The surface this antibody Fv covers is mostly helical, with a run of charged side chains beside a hydrophobic strip. It belongs to ESAT-6, a type VII secretion system (Wss) protein from Actinomycetes. All structures and binding changes here come from a computational model; none is measured.

Target: MTTPAELDAKAARLREIASDLRKEATAVTGLLSGVKDLHDDQTWQGPVATEFSGTLTGWKSRIDGAQQAILDAAATFDKDANNLETQAGDQRREEKDKEEKEKGPK

Starting Fv: VH: EVQLVQSGAEVKKPGSSVKVSCKASGYLVFFSVIHWVRQAPGQGLEWIGEIGRLSGRTNYNQKFKDRATLTVDKSTSTAYMELSSLRSEDTAVYYCAREDIRRLPPGGLDIWGQGTLVTVSS VL: DIQMTQSPSSVSASVGDRVTITCKASQGILGFLAWYQQKPGKSPKLLIYADHNLQSGVPSRFSDSGSGTDFTLTISSLQPEDFATYFCQQDFSKPYTFGGGTKVEIK

The two are predicted to dock like this:
Amino acid sequence: MTTPAELDAKAARLREIASDLRKEATAVTGLLSGVKDLHDDQTWQGPVATEFSGTLTGWKSRIDGAQQAILDAAATFDKDANNLETQAGDQRREEKDKEEKEKGPK
Amino acid sequence: EVQLVQSGAEVKKPGSSVKVSCKASGYLVFFSVIHWVRQAPGQGLEWIGEIGRLSGRTNYNQKFKDRATLTVDKSTSTAYMELSSLRSEDTAVYYCAREDIRRLPPGGLDIWGQGTLVTVSS
Amino acid sequence: DIQMTQSPSSVSASVGDRVTITCKASQGILGFLAWYQQKPGKSPKLLIYADHNLQSGVPSRFSDSGSGTDFTLTISSLQPEDFATYFCQQDFSKPYTFGGGTKVEIK
Repeated sequence: MTTPAELDAKAARLREIASDLRKEATAVTGLLSGVKDLHDDQTWQGPVATEFSGTLTGWKSRIDGAQQAILDAAATFDKDANNLETQAGDQRREEKDKEEKEKGPK
Repeated sequence: EVQLVQSGAEVKKPGSSVKVSCKASGYLVFFSVIHWVRQAPGQGLEWIGEIGRLSGRTNYNQKFKDRATLTVDKSTSTAYMELSSLRSEDTAVYYCAREDIRRLPPGGLDIWGQGTLVTVSS
Repeated sequence: DIQMTQSPSSVSASVGDRVTITCKASQGILGFLAWYQQKPGKSPKLLIYADHNLQSGVPSRFSDSGSGTDFTLTISSLQPEDFATYFCQQDFSKPYTFGGGTKVEIK
């Protein structure tokens, strides 16, 4: 079955994924600023306008929703990593207690 | 509705470079990681690297780190893979593929481009 | 790098057969395994991703099992459209690596 070390390794991988997700979510600020600059500059036309349909308020709402979904996923991965670390700790303590019983009382 | 459309086939000489494009067609979920994978004729698949579509953050297979460059152009929804110092063994179909970074549990490349054949010959 | 070994390299089967394909990792990948189907001249198609999850739109006759280093893809009742090459991939540790493929052929 999965060892405490393997559980910790999985937790570490999930935390790495969560960290990467948060870096992508942070990049959303640059996307929102870029859309506003194009719109304000009156140079907004062609492929960018085609990709972002709807009003500026509608675009912001869709982008905010996607960003929140990514942040929610990152939080879920951290929660799962916490649970794995707790499980690893519990297994290590259980093994230590078993070892003490096997050596200890007669 | 969502597609990844790659640039056309290329024939290259040894020592040259190739740059393959990968454009999202249709409405693409903004929070994607674009992976690059190649397949030599009659062979398996080999991961080259990945790039965050918005952040531009990269991770490379060490095998390609000195020769491969991944970039993104956020304004055109296009990712690029450039491979330099081409050799005959680089002849392969090059794919871009999308990982949806919201997937729970993580992983899996759920949208693939059609592939770009790069032939390296003298 | 984590090496992924698939077996068999090919299998001949008839429509309706149960087909199993194995994938062995050189070290534990903790359920971070995906399976892809590829037909000649086409891009790979995701079938299964981490923790034995079936990709949306993939028929329920596809499943996988296993843990640690040993994983098995099962097609419970082979259909004519399932004749293809199948690849596993680990995405636990970079570089992400693929198995060598298993070609499922008509008997």

Antibody residues carry HC (heavy chain) or LC (light chain), and unprefixed residues are the target's. Numbering runs sequentially along each chain. The parent sequence is the best design so far.

## Round 1: HC R53S and HC R102K

Judged against the starting sequence, HC R53S with HC R102K confers diminished predicted binding. HC R53, in CDR-H2, only grazes E24, while HC R102, in CDR-H3, rests against I70. The variant cannot be placed reliably on the target, and neither mutation can be blamed individually.

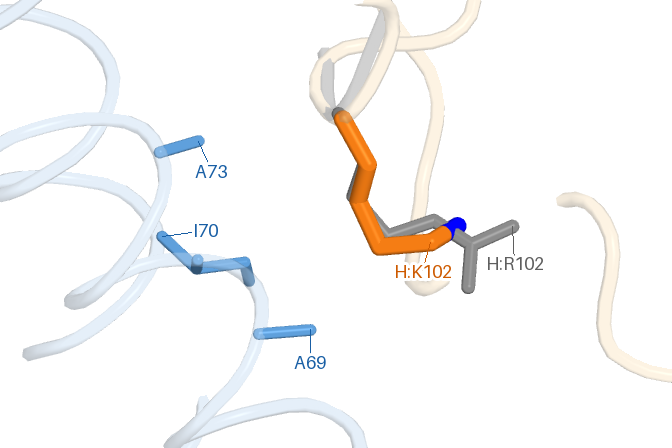
HC R102K near A69, I70 and A73, with the old side chain gray, the new one orange and target residues blue. In every panel, a dashed line is a polar contact in that particular model; the description keeps to bonds found in a majority of the models.

## Round 2: LC F92Y

LC F92Y is classed as affinity-reducing in the prediction. The CDR-L3 phenylalanine lies against A9 and R13, and its backbone hydrogen-bonds to R13. Tyrosine adds only a hydroxyl, but with no trustworthy pose for the variant, the contacts cannot explain the loss.

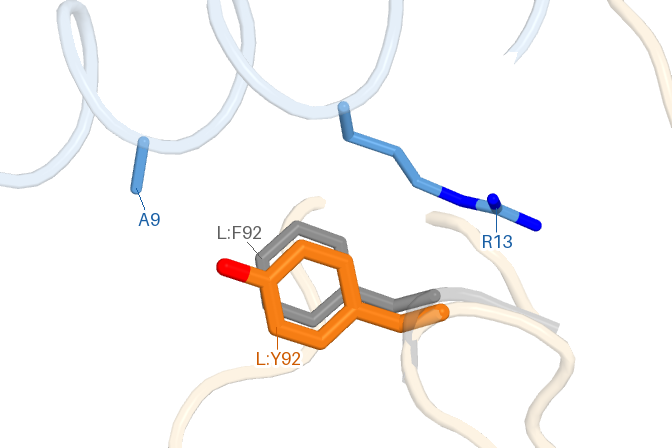
LC F92Y beside A9 and R13.

## Round 3: HC F31I and LC D91T

The variant carrying HC F31I and LC D91T is predicted to perform worse than the parent sequence. HC F31, in CDR-H1, spreads over V28, A66, Q67 and I70, and LC D91 makes a backbone hydrogen bond to R13. Beta-branched replacements might disturb either site, but the modelled complex is too uncertain to tell.

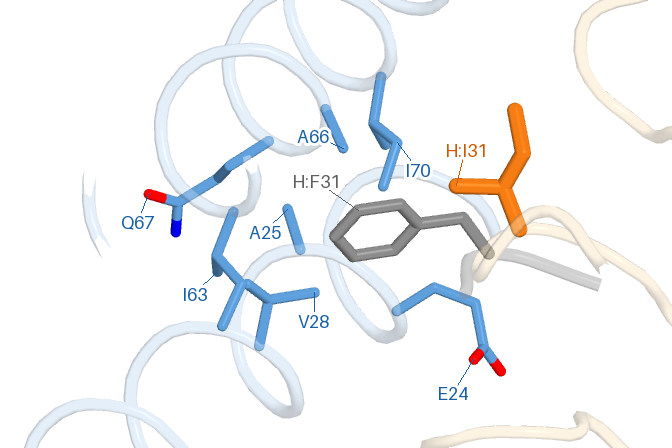
HC F31I among V28, A66, Q67 and I70.

## Round 4: HC R57D

The HC R57D mutant is expected to bind more avidly than the parent sequence. The CDR-H2 arginine forms salt bridges with D20 and E24, but also sits close to the positive K23. Aspartate gives up those bridges and pairs with K23, while HC L54 gains a backbone hydrogen bond to E24.

Both HC D57 and HC E50 now lie near the like-charged D20, so I infer that the K23 pairing and the new hydrogen bond outweigh some repulsion. HC R57D is carried forward.

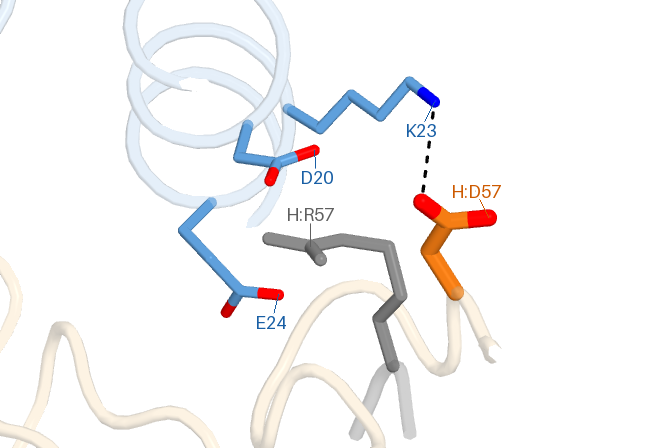
HC R57D with D20, K23 and E24.

## Round 5: HC F31I and HC P106L

It would seem that HC F31I with HC P106L leaves predicted affinity far lower. In the parent sequence, HC F31 covers V28, A66 and I70, and HC P106, in CDR-H3, sits against I17 and F77. No dependable pose emerges for the variant. Proline restrains the backbone, so replacing it may loosen the loop, though this pair does not isolate that effect.

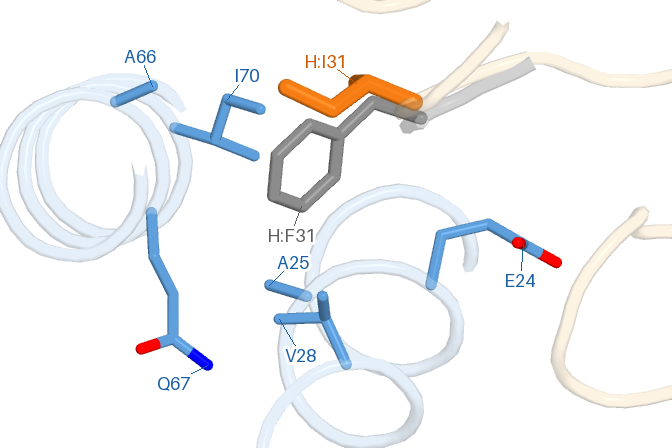
HC F31I near V28, A66 and I70, with the variant laid onto the earlier design's pose.

## Round 6: HC V33R

Compared with the parent sequence, HC V33R confers improved predicted binding. The short CDR-H1 valine makes no lasting contact with the target, whereas arginine reaches E24 and forms a salt bridge. HC F30 also picks up a contact with E51. E24 lost a positive partner with HC R57D, and supplying one from another loop plausibly explains the gain. HC V33R joins the parent sequence.

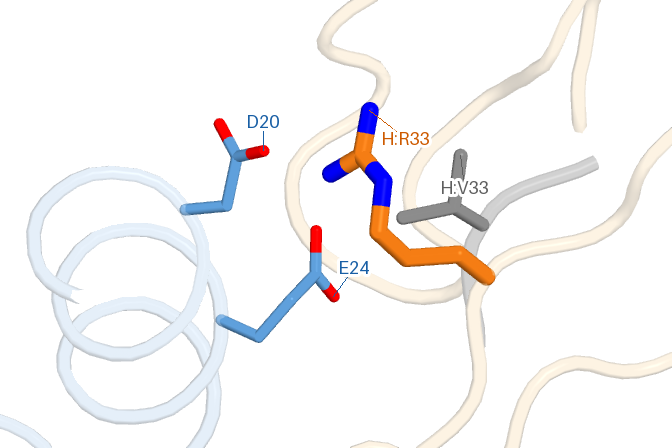
HC V33R with D20 and E24.

## Round 7: HC F31L

The model classes HC F31L as affinity-reducing. Leucine keeps the contacts with A66 and I70 but loses V28. Both side chains are hydrophobic, so shape is the likelier issue: a flat ring may suit this spot better than a branched aliphatic group.

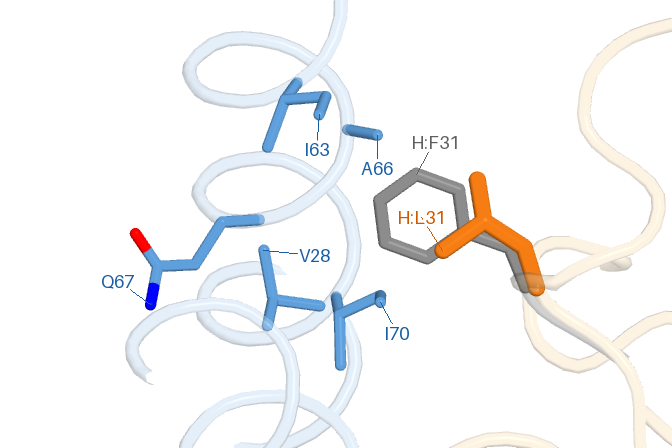
HC F31L among V28, A66 and I70.

## Round 8: HC F31H and LC F92Q

The variant with HC F31H and LC F92Q is predicted to outperform the parent sequence. Locally, both positions lose contact. Histidine keeps I70 but leaves V28 and A66, and glutamine merely brushes A9 and R13, without the backbone hydrogen bond.

Elsewhere, HC R33 now leans on D20 and forms a salt bridge with it, HC I101 shifts from E24 to D20, and HC L104 lets go of A73. The smaller, more polar residues may let the Fv settle better around D20, but neither can be credited alone. Both are carried forward.

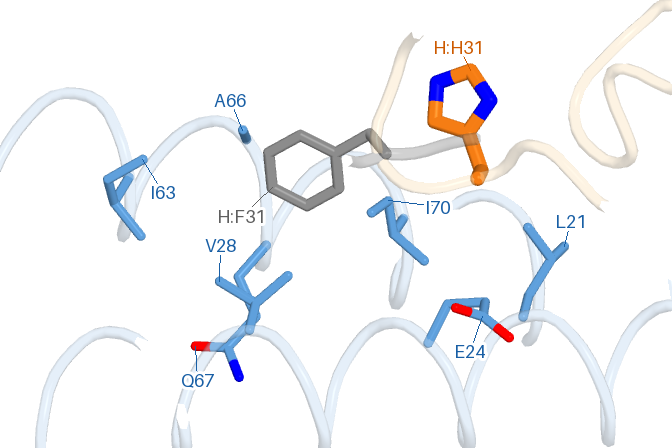
HC F31H near E24, V28, A66 and I70.

## Round 9: HC I34F and HC L54V

The mutant carrying HC I34F and HC L54V is expected to bind about as well as the parent sequence. HC position 34 has no persistent target contact with either side chain. At HC position 54, valine preserves the backbone hydrogen bond to E24 and the packing against V28 and L31, and adds A27. Meanwhile, HC R33 loses its bridge to D20. These changes may offset each other, and neither mutation is kept.

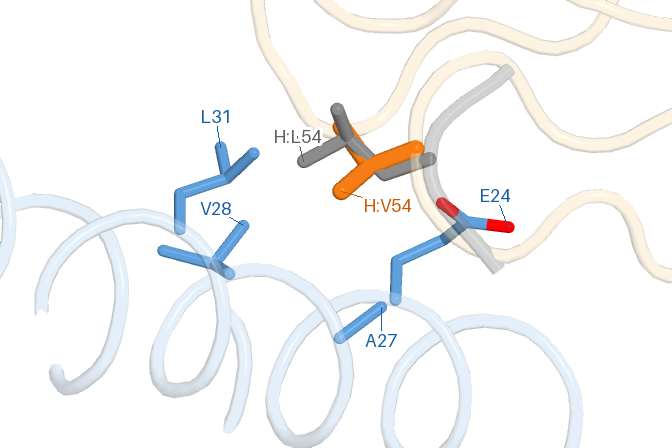
HC L54V with E24, A27, V28 and L31.

## Round 10: HC R53L

HC R53L appears to leave computed affinity lower. In the current parent sequence, the arginine lies against P47 in a target loop; leucine loses this and only skims E24. LC Y96 gains packing against R13, but HC H31 leaves I70, and both the HC R33 bridge and the HC I101 contact with D20 disappear. The long arginine may help set the position of the whole heavy chain.

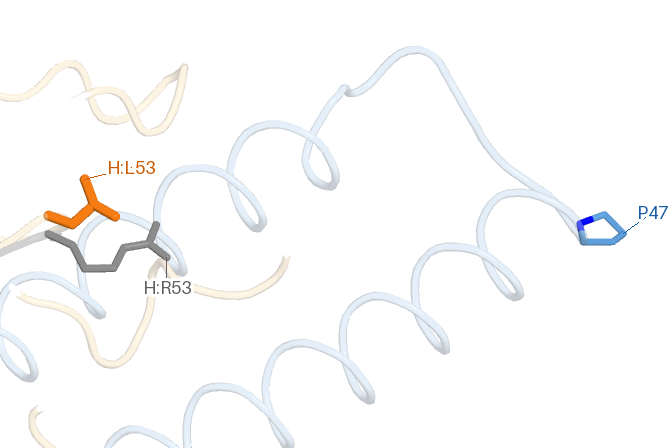
HC R53L beside P47.

## Round 11: HC R53H

Relative to the parent sequence, HC R53H confers weaker predicted binding. Histidine also trades P47 for a glancing touch on E24. New packing appears between HC R102 and I70 and between LC Y96 and R13, but HC H31 loses I70, HC L54 loses V28 and HC I101 loses D20. A shorter, mostly neutral ring seems a poor substitute for arginine.

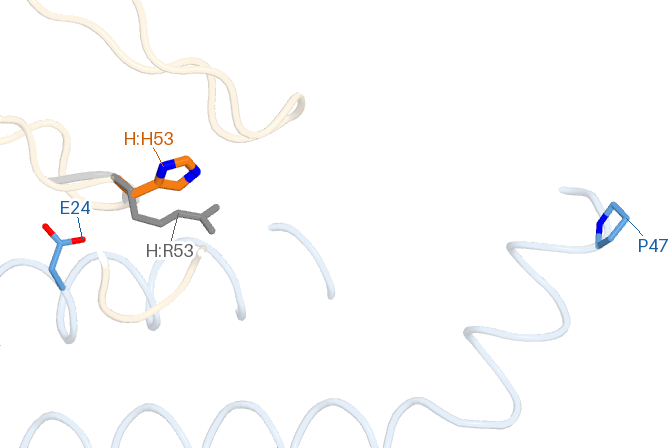
HC R53H with E24 and P47.

## Round 12: HC R53M

HC R53M comes out as affinity-reducing in the model. Methionine is long and flexible, yet it too misses P47 and hardly meets E24. HC I101 slips from D20 back to E24, HC L54 loses L31, and HC R102 loses A69. Flexibility alone is apparently insufficient, which points to arginine's full reach or its guanidinium group.

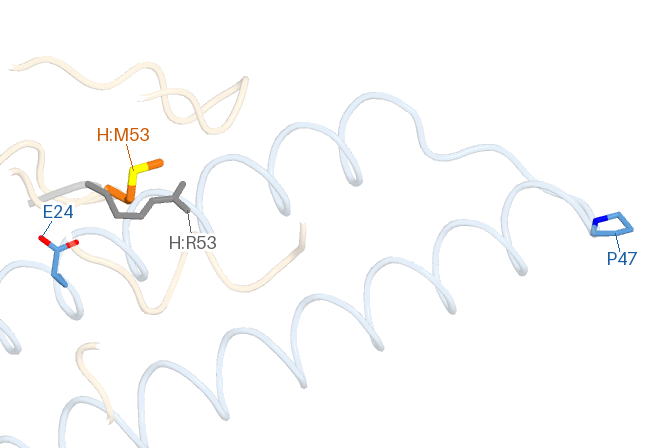
HC R53M with E24 and P47.

## Round 13: HC P106T and LC I29M

Against the target, the variant with HC P106T and LC I29M is predicted to perform far worse than the parent sequence. Threonine holds F77 but loses I17, while LC position 29 scarcely reaches E6 either way. HC R33 comes off D20 and HC L54 off L31, although the light chain gains contacts with T2, K10 and R13. I suspect the missing proline, as in round 5, but it is again one of two changes.

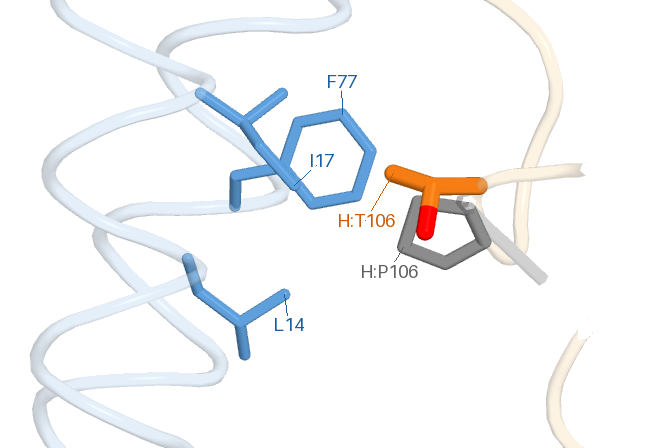
HC P106T among L14, I17 and F77.

## Round 14: HC R53K and LC Q92P

The mutant with HC R53K and LC Q92P is expected to bind far less avidly than the parent sequence. The arginine being replaced rests on P47, and the glutamine lightly touches A9 and R13. Lysine keeps the charge without the guanidinium, and proline could distort CDR-L3. The variant has no convincing pose, so both explanations remain conjecture.

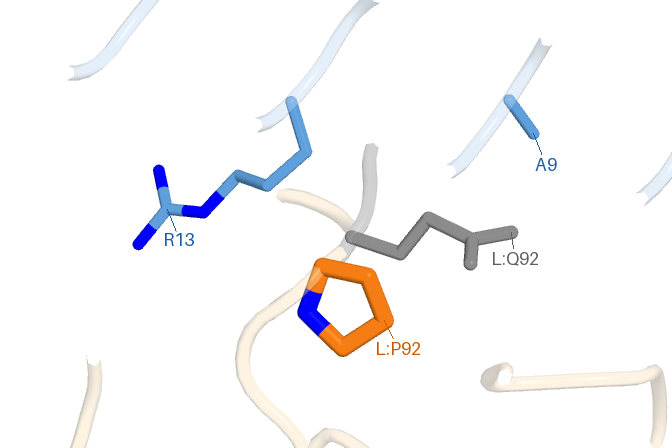
LC Q92P beside A9 and R13.

## Round 15: HC F30Y

HC F30Y would seem to lower predicted affinity. Phenylalanine spans V28 and A66, whereas tyrosine retains only V28. HC S55 also stops packing against E24, and HC R102 leaves A69 and A73. The hydroxyl may be awkward to accommodate on this nonpolar patch, nudging the neighbouring loops.

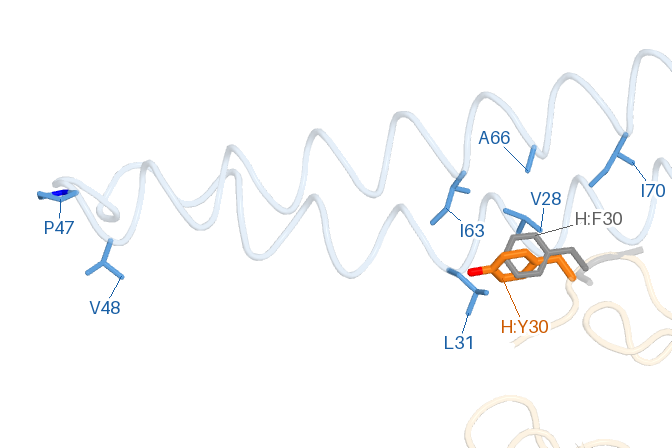
HC F30Y among V28, L31, I63 and A66.

## The resulting design

The best design is that of round 8, carrying HC F31H, HC V33R, HC R57D and LC F92Q. It is predicted to bind far better than the start, with moderate confidence in the modelled interface.

Final Fv: VH: EVQLVQSGAEVKKPGSSVKVSCKASGYLVFHSRIHWVRQAPGQGLEWIGEIGRLSGDTNYNQKFKDRATLTVDKSTSTAYMELSSLRSEDTAVYYCAREDIRRLPPGGLDIWGQGTLVTVSS VL: DIQMTQSPSSVSASVGDRVTITCKASQGILGFLAWYQQKPGKSPKLLIYADHNLQSGVPSRFSDSGSGTDFTLTISSLQPEDFATYFCQQDQSKPYTFGGGTKVEIK

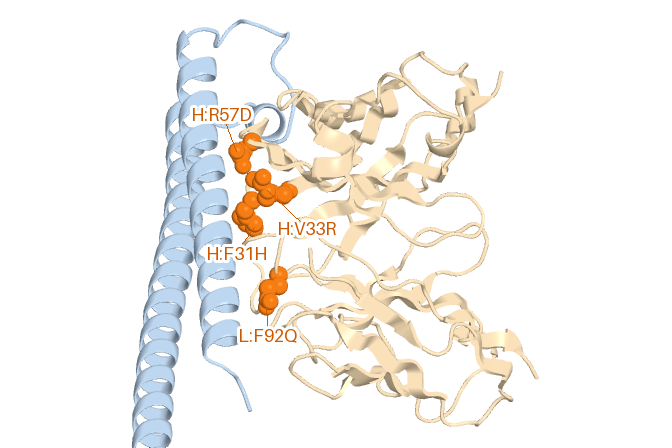
The whole final complex, with the target pale blue, the Fv pale orange and side chains that differ from the start as orange spheres.

## What this target wants

Along the charged helix, the predictions favor matching individual charges: arginine at HC 33 for D20 and E24, and aspartate at HC 57 for K23. These two gains are each isolated by a single mutation. In the final model, HC L54 and HC S55 also hydrogen-bond to E24, while HC E99, LC D91 and LC Y96 hold R13, and LC K94 pairs with E16.

On the hydrophobic strip, they favor phenylalanine at HC 30 against V28 and A66, an aliphatic residue at HC 54 and, on paired evidence, proline at HC 106 against I17 and F77. Arginine is preferred at HC 53, beside P47. Histidine at HC 31 and glutamine at LC 92 are favored together, despite making less direct contact.

The predictions argue against replacing HC R53 or HC P106, against branched aliphatic residues at HC 31, and against tyrosine at HC 30 or LC 92.